The target is an HTH arsR-type domain-containing protein from the Terrabacteria group, possibly a single domain of it. Its site is a largely hydrophobic surface formed by helices and the C-terminal tail, with a few polar and charged side chains among the leucines.

Target sequence: MAAIFKVLGEPARLQVLSLIAAQPAKEACVCQLTEPLGLSQPTVSHHLKVLYEAGLLQKERRGTWIFYRLVPERIEALRNALALPTQTH

Starting design, a 79-residue minibinder: SEHRERVRAIAIVLNFLGADDSPEAERRREKIFEYLKRNPRMARRVYRTLKDIIEKTGGEAPEQMKRNLKELEEIVKAA

Co-folded model of the target and the binder:
């Protein structure tokens, strides 16, 4: 759990994951991410690889392109792991 | 600590992403908004992060995500 939040602590990787999450199908190829992020294709590919190795993305080859898709169980687990402190004033 | 606050900010942002409008997601977001009303520094951090993400989508972000940003903006203004 803590290691995955460290992976997402890198702003660019959180942005990559977030842009994929904003897609209707929850998936994207590298080409769809470079322009919105203002990053080179090798840089975006590196971030996608790190997210894939952390178990947050799946990948599928479609023709000459690789599509990365959110692993919904992993994302939901992170959403549900949120612990808010109880406060008394 | 700074580490716990950073982790919490990321987890909150993840709850505001996408078009999830299920009753469970809505309940989680309501609890998060109440927490953010009491924690204005965190509210500003989450607001800036979500705003930047939505801007990078070029206006293609889901409507629920845009509504989440608007409500968050109100919390930040009220603080």
């Amino acid at each position: 759990m803590a290691a995955i939040f460290k992976v997402l602590g890198e702003p660019a990787r959180l942005q990559v994951l977030s842009l994929i999450a904003a897609q209707p199908a929850k998936e994207a190829c590298v080409c769809q991410l470079t322009e919105p992020l203002g990053l080179s294709q090798p840089t975006v590919s590196h971030h996608l690889k790190v997210l894939y190795e952390a178990g947050l993305l799946q990948k599928e080859r479609r023709g000459t392109w690789i599509f990365y898709r959110l692993v919904p169980e992993r994302i939901e687990a992170l959403r549900n792991a949120l612990a808010l402190p109880t406060q008394t004033h | 600590s700074e580490h716990r606050e950073r982790v919490r900010a990321i987890a909150i942002v993840l709850n505001f992403l996408g078009a999830d409008d299920s009753p469970e997601a809505e309940r989680r977001r309501e609890k998060i908004f109440e927490y953010l009303k009491r924690n204005p520094r965190m509210a500003r951090r989450v607001y800036r992060t979500l705003k930047d993400i939505i801007e990078k989508t070029g206006g293609e972000a889901p409507e629920q995500m845009k509504r989440n940003l608007k409500e968050l903006e109100e919390i930040v203004k009220a603080a």

Binder helix 1 lies against target F5, L8, L78 and L82, helix 2 meets target E76, N80 and the tail, and helix 3 covers target Q15, S18 and L19. All structures and binding effects here are inferred by computation, not measured. Each trial alters the best design so far, called the template.

Trial 1 is N39→H, which is predicted to lose to the template on affinity. Binder N39 sits in a loop with no lasting target contact, yet the histidine variant cannot be placed reliably on the target. The contacts do not explain this loss.

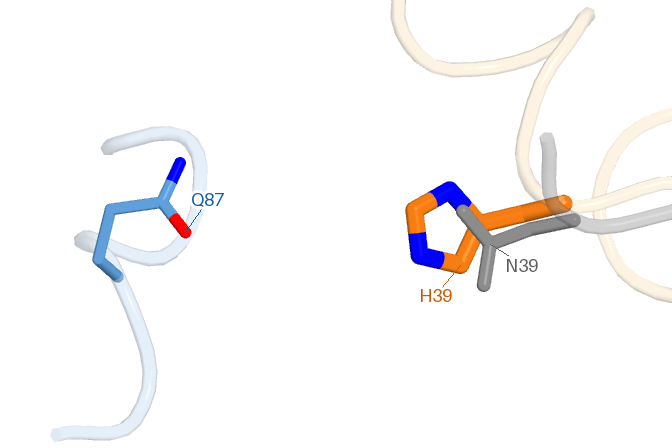
N39→H near target Q87, with the old side chain gray, the new one orange and target residues blue, as in all close-ups. In every panel, a dashed line is a polar contact in that particular model; some don't hold up in repeat predictions, and the text doesn't count them.

Trial 2, I53→K, is flagged for a predicted affinity loss. Binder I53, in helix 3, rests against target S18. Lysine swaps a branched hydrocarbon for a flexible, charged chain that may be costly to bury there, and no dependable bound structure emerges.

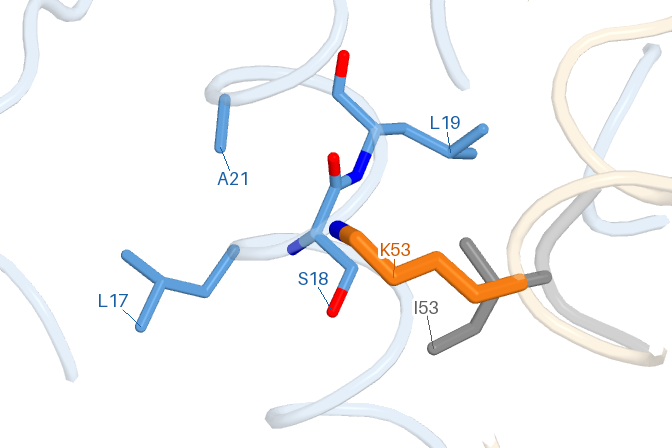
I53→K overlaid on the template's pose, with target L17, S18, L19 and A21.

In trial 3, the modelled complex with the I53→Q variant is less tight than the template's. Its binding geometry is also uncertain. Since neutral glutamine fares worse too, charge alone is an unlikely cause, and the spot beside target S18 probably prefers a nonpolar side chain.

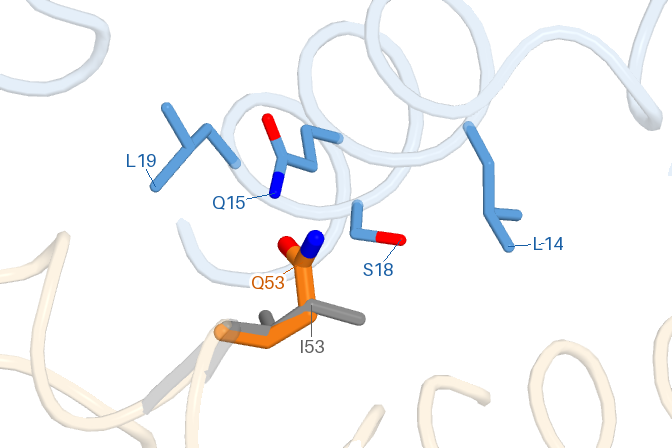
I53→Q overlaid on the template's pose, with target L14, Q15, S18 and L19.

Once K56→T is made in trial 4, the binder is expected to grip the target about as tightly as the template does. In helix 3, binder K56 leans on target Q15. Threonine keeps that contact, hydrogen bonds to Q15 and touches target L37, but binder D52 loses its own hydrogen bond to Q15. The gains and the loss may cancel, and the template keeps K56.

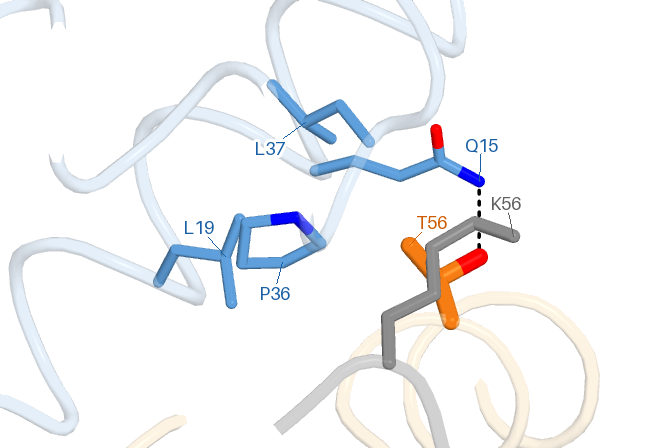
K56→T with target Q15, L19, P36 and L37.

In trial 5, predicted binding under I10→E is impaired. Binder I10, in helix 1, nestles against target F5 and L8, neither of whose side chains can compensate a buried carboxylate. That mismatch may be why the variant has no well-defined position on the target.

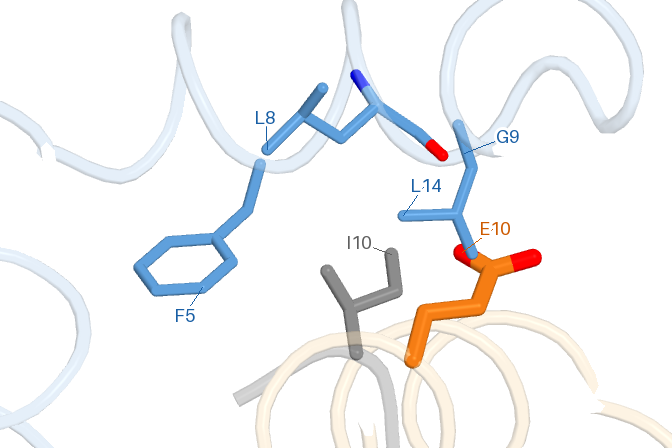
I10→E overlaid on the template's pose, with target F5, L8, G9 and L14.

Trial 6, variant R28→L, is computed to be affinity-lowering. From helix 2, binder R28 forms a salt bridge with target E76 and a hydrogen bond with target N80. A leucine side chain can make neither, a plausible reason for the loss, although the variant's structure is too uncertain to check.

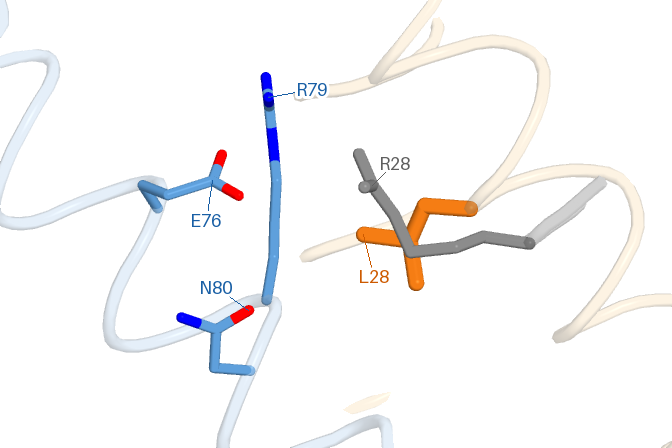
R28→L with target E76, R79 and N80.

Against the template, the Y35→F variant of trial 7 loses on predicted affinity. Binder Y35, in helix 2, lies on target L84 and P85. Phenylalanine lacks only the hydroxyl, yet gives no trustworthy complex. The tyrosine shows no hydrogen bond to the target, so the contacts leave the result unexplained.

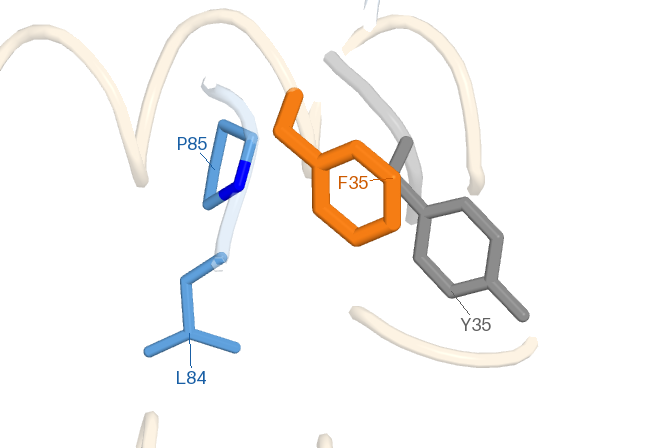
Y35→F with target L84 and P85.

Trial 8, R8→M, draws a flag for a computed drop in affinity. Binder R8, in helix 1, hydrogen bonds to the backbone of target A83 and runs along target L84 and P85. Methionine is also long and flexible but cannot donate that bond, and its contacts remain unresolved.

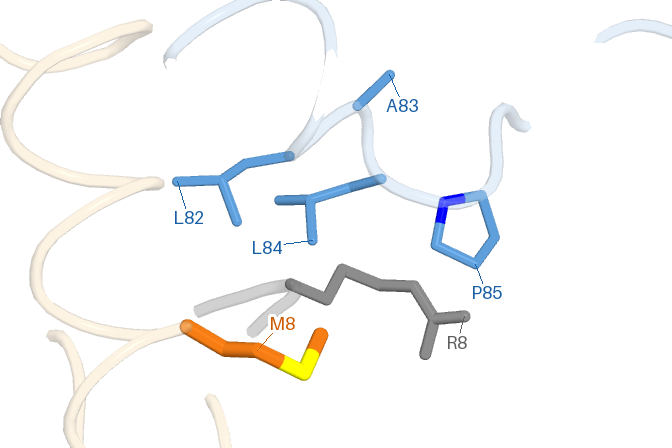
R8→M with target L82, A83, L84 and P85.

In trial 9, the R8→W variant is predicted to bind less tightly than the template. No convincing bound arrangement appears. With both methionine and a large aromatic falling short, the target's tail seems to favor arginine's combination of reach and hydrogen bonding.

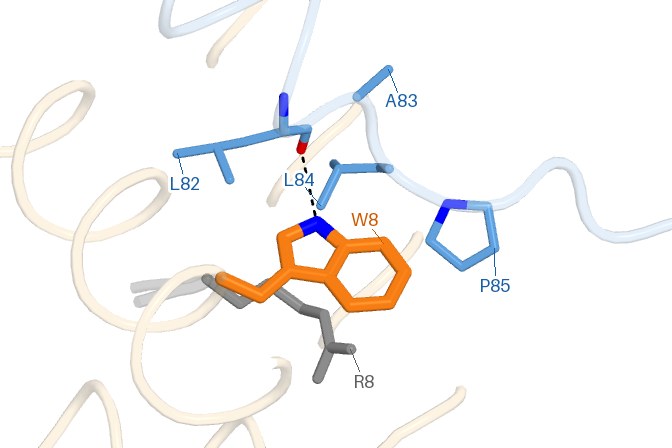
R8→W with target L82, A83, L84 and P85.

With L14→Y in trial 10, the binder is expected to hold the target more loosely than the template does. Binder L14, in helix 1, contacts target L78, while its backbone hydrogen bonds to target R79. The variant's placement is unclear, but tyrosine may be too bulky or polar for this spot.

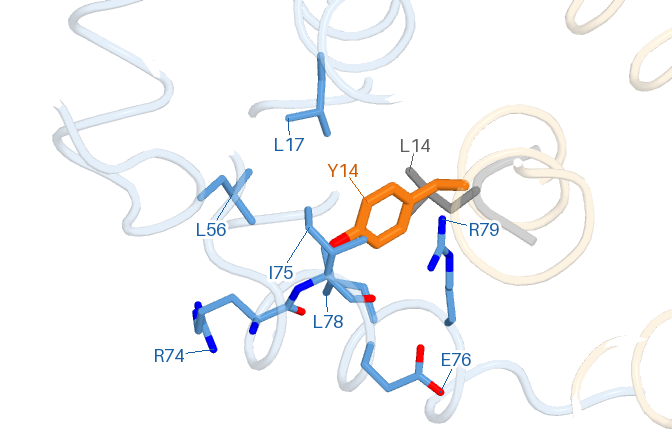
Binder L14→Y overlaid on the template's pose, with target residues including L17, I75, L78 and R79.

In trial 11, predicted binding under E60→I is greatly improved. Binder E60, in the loop after helix 3, only grazes target A22, whereas isoleucine settles against target L19 and P36. Covering these nonpolar residues with a hydrocarbon side chain probably drives the gain. Nearby, binder I53 trades target S18 for Q15, and binder P62 picks up target A21. Binder L17 loses its backbone hydrogen bond to target R79. This variant becomes the template.

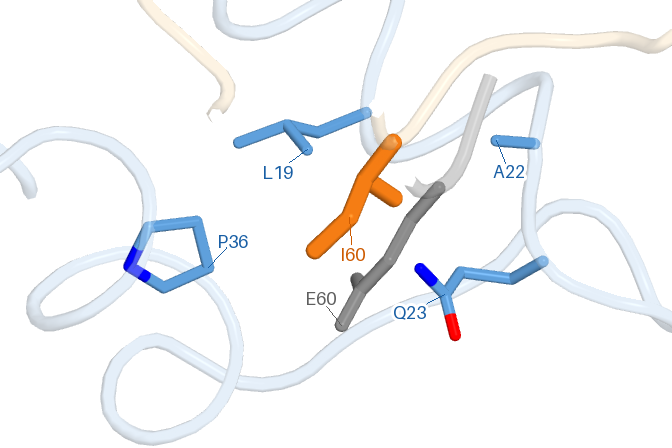
E60→I, with the old binder overlaid on the new pose, beside target L19, A22, Q23 and P36.

Trial 12, variant A11→L, is modelled as affinity-enhancing. In the template, binder A11 of helix 1 reaches only target L82. Leucine keeps that contact and adds target F5, L78 and A81, apparently filling hydrophobic space that a methyl group leaves open. This seems to outweigh binder R8 slipping off target L84 and binder E24 nearing the like-charged target E76. The template now carries E60→I/A11→L.

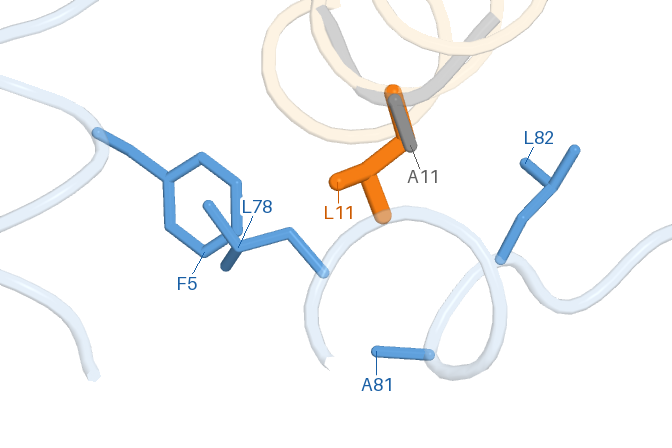
A11→L with target F5, L78, A81 and L82.

Against this template, the I10→Y variant of trial 13 loses heavily on predicted affinity. Isoleucine touches target F5 and L8, while tyrosine keeps L8 but leaves F5 for target G9 and L14. Binder L11 also loses target A81, and binder R38 loses a hydrogen bond to the backbone of target P85. The larger ring may shift the binder's seating, at a cost that regained contacts from binder D52 and I53 do not repay.

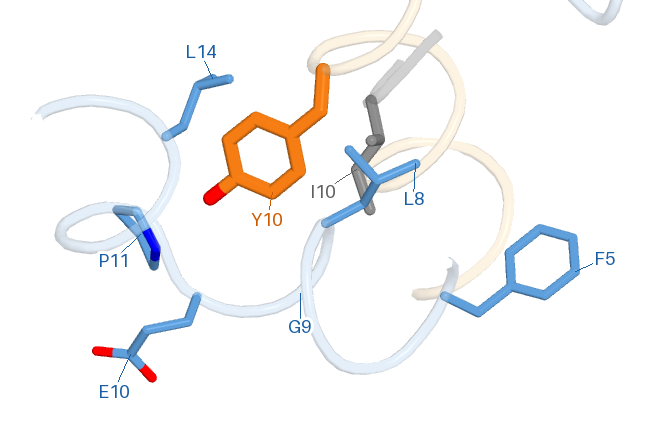
I10→Y with target residues including F5, L8, G9 and L14.

Trial 14, Y35→N, is flagged for a large predicted affinity loss. The ring that covers target L84 and P85 is gone, and the variant finds no reliable fit. Since neither phenylalanine nor a small polar residue substitutes, the position may need both tyrosine's size and its polar tip.

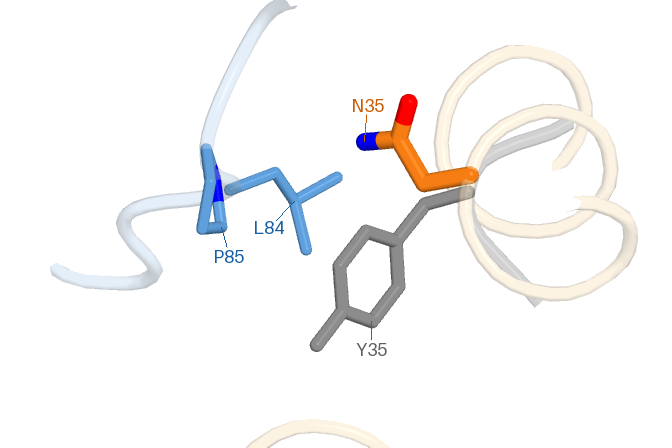
Y35→N overlaid on the template's pose, with target L84 and P85.

In trial 15, the computed complex with the N15→L variant is far weaker than the template's. Binder N15, in helix 1, sits against target R79, and in the starting design it also hydrogen bonds to that residue's backbone. A small amide may suit these polar surroundings better than leucine, whose contacts cannot be assigned with confidence.

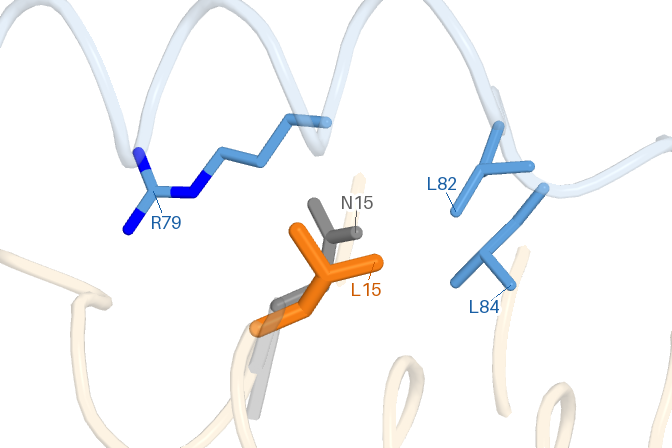
N15→L with target R79, L82 and L84.

Once T57→Y is made in trial 16, the binder's predicted grip is much looser than the template's. Binder T57, in helix 3, touches target L19. Tyrosine contacts target S18, L19 and A22 and hydrogen bonds to the backbones of the first two. However, binder I60 loses target L19 and binder P62 loses target A21, suggesting that the ring displaces loop packing worth more than its own new bonds.

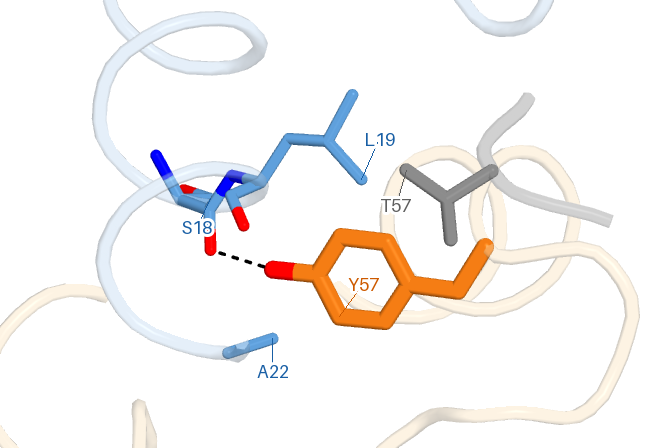
T57→Y, with the old binder overlaid on the new pose, beside target S18, L19 and A22.

In trial 17, modelled binding under I10→R is severely impaired. Arginine hydrogen bonds to the backbone of target L8 and lies along target L8, P11 and L14, giving up isoleucine's contact with target F5. Binder L11 moves onto target L8 and off F5, L78 and A81, while binder R28 approaches the like-charged target R79. Taken with glutamate and tyrosine, this suggests that position 10 needs a compact nonpolar side chain to keep helix 1 seated.

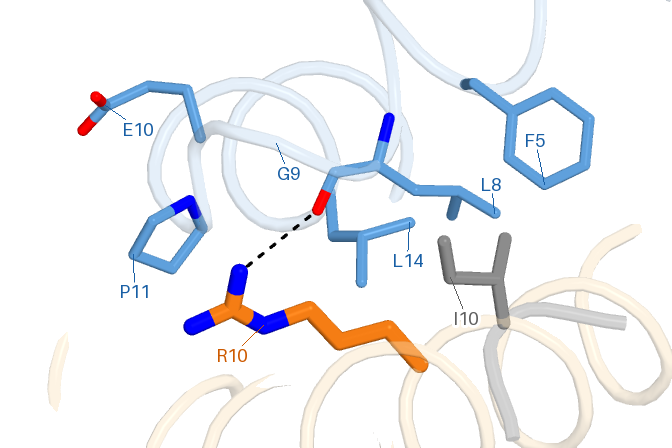
I10→R with target residues including F5, L8, P11 and L14.

The best design of the series is A11→L/E60→I, which has a confidently modelled interface and is predicted to bind far better than the start.

Final sequence: SEHRERVRAILIVLNFLGADDSPEAERRREKIFEYLKRNPRMARRVYRTLKDIIEKTGGIAPEQMKRNLKELEEIVKAA

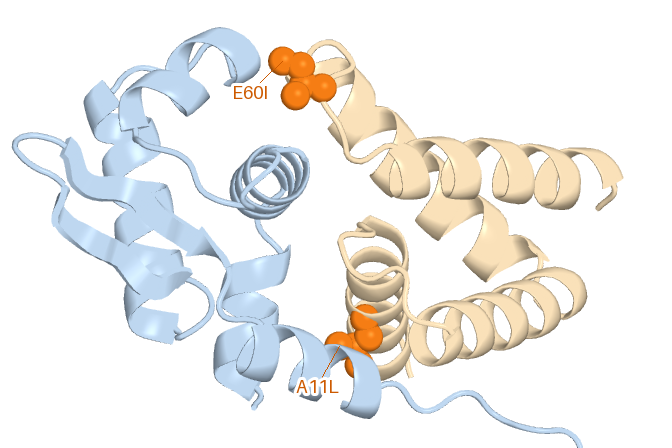
The whole final complex, with the target pale blue, the binder pale orange and the side chains that differ from the start as orange spheres.

Against this target, the predictions favor medium-sized aliphatic side chains on two hydrophobic patches. Binder I10, L11 and L14 cover the patch formed by target F5, L8, L78, A81 and L82, supported by the untested V7 and I12. Binder I60 covers target L19 and P36, flanked by a nonpolar I53 and a small T57. Around these, the predictions favor arginine at binder position 8 for the backbone of target A83, arginine at 28 for target E76 and N80, asparagine at 15 beside target R79, and tyrosine at 35 over target L84 and P85. Binder position 56 accepts lysine or threonine, and 39 does better with asparagine than histidine. The predictions disfavor charged or polar side chains at binder positions 10 and 53, bulky tyrosine at 10, 14 and 57, and hydrophobic replacements at 8, 15 and 28, and they do not reward new hydrogen bonds that come at the expense of neighboring hydrophobic packing.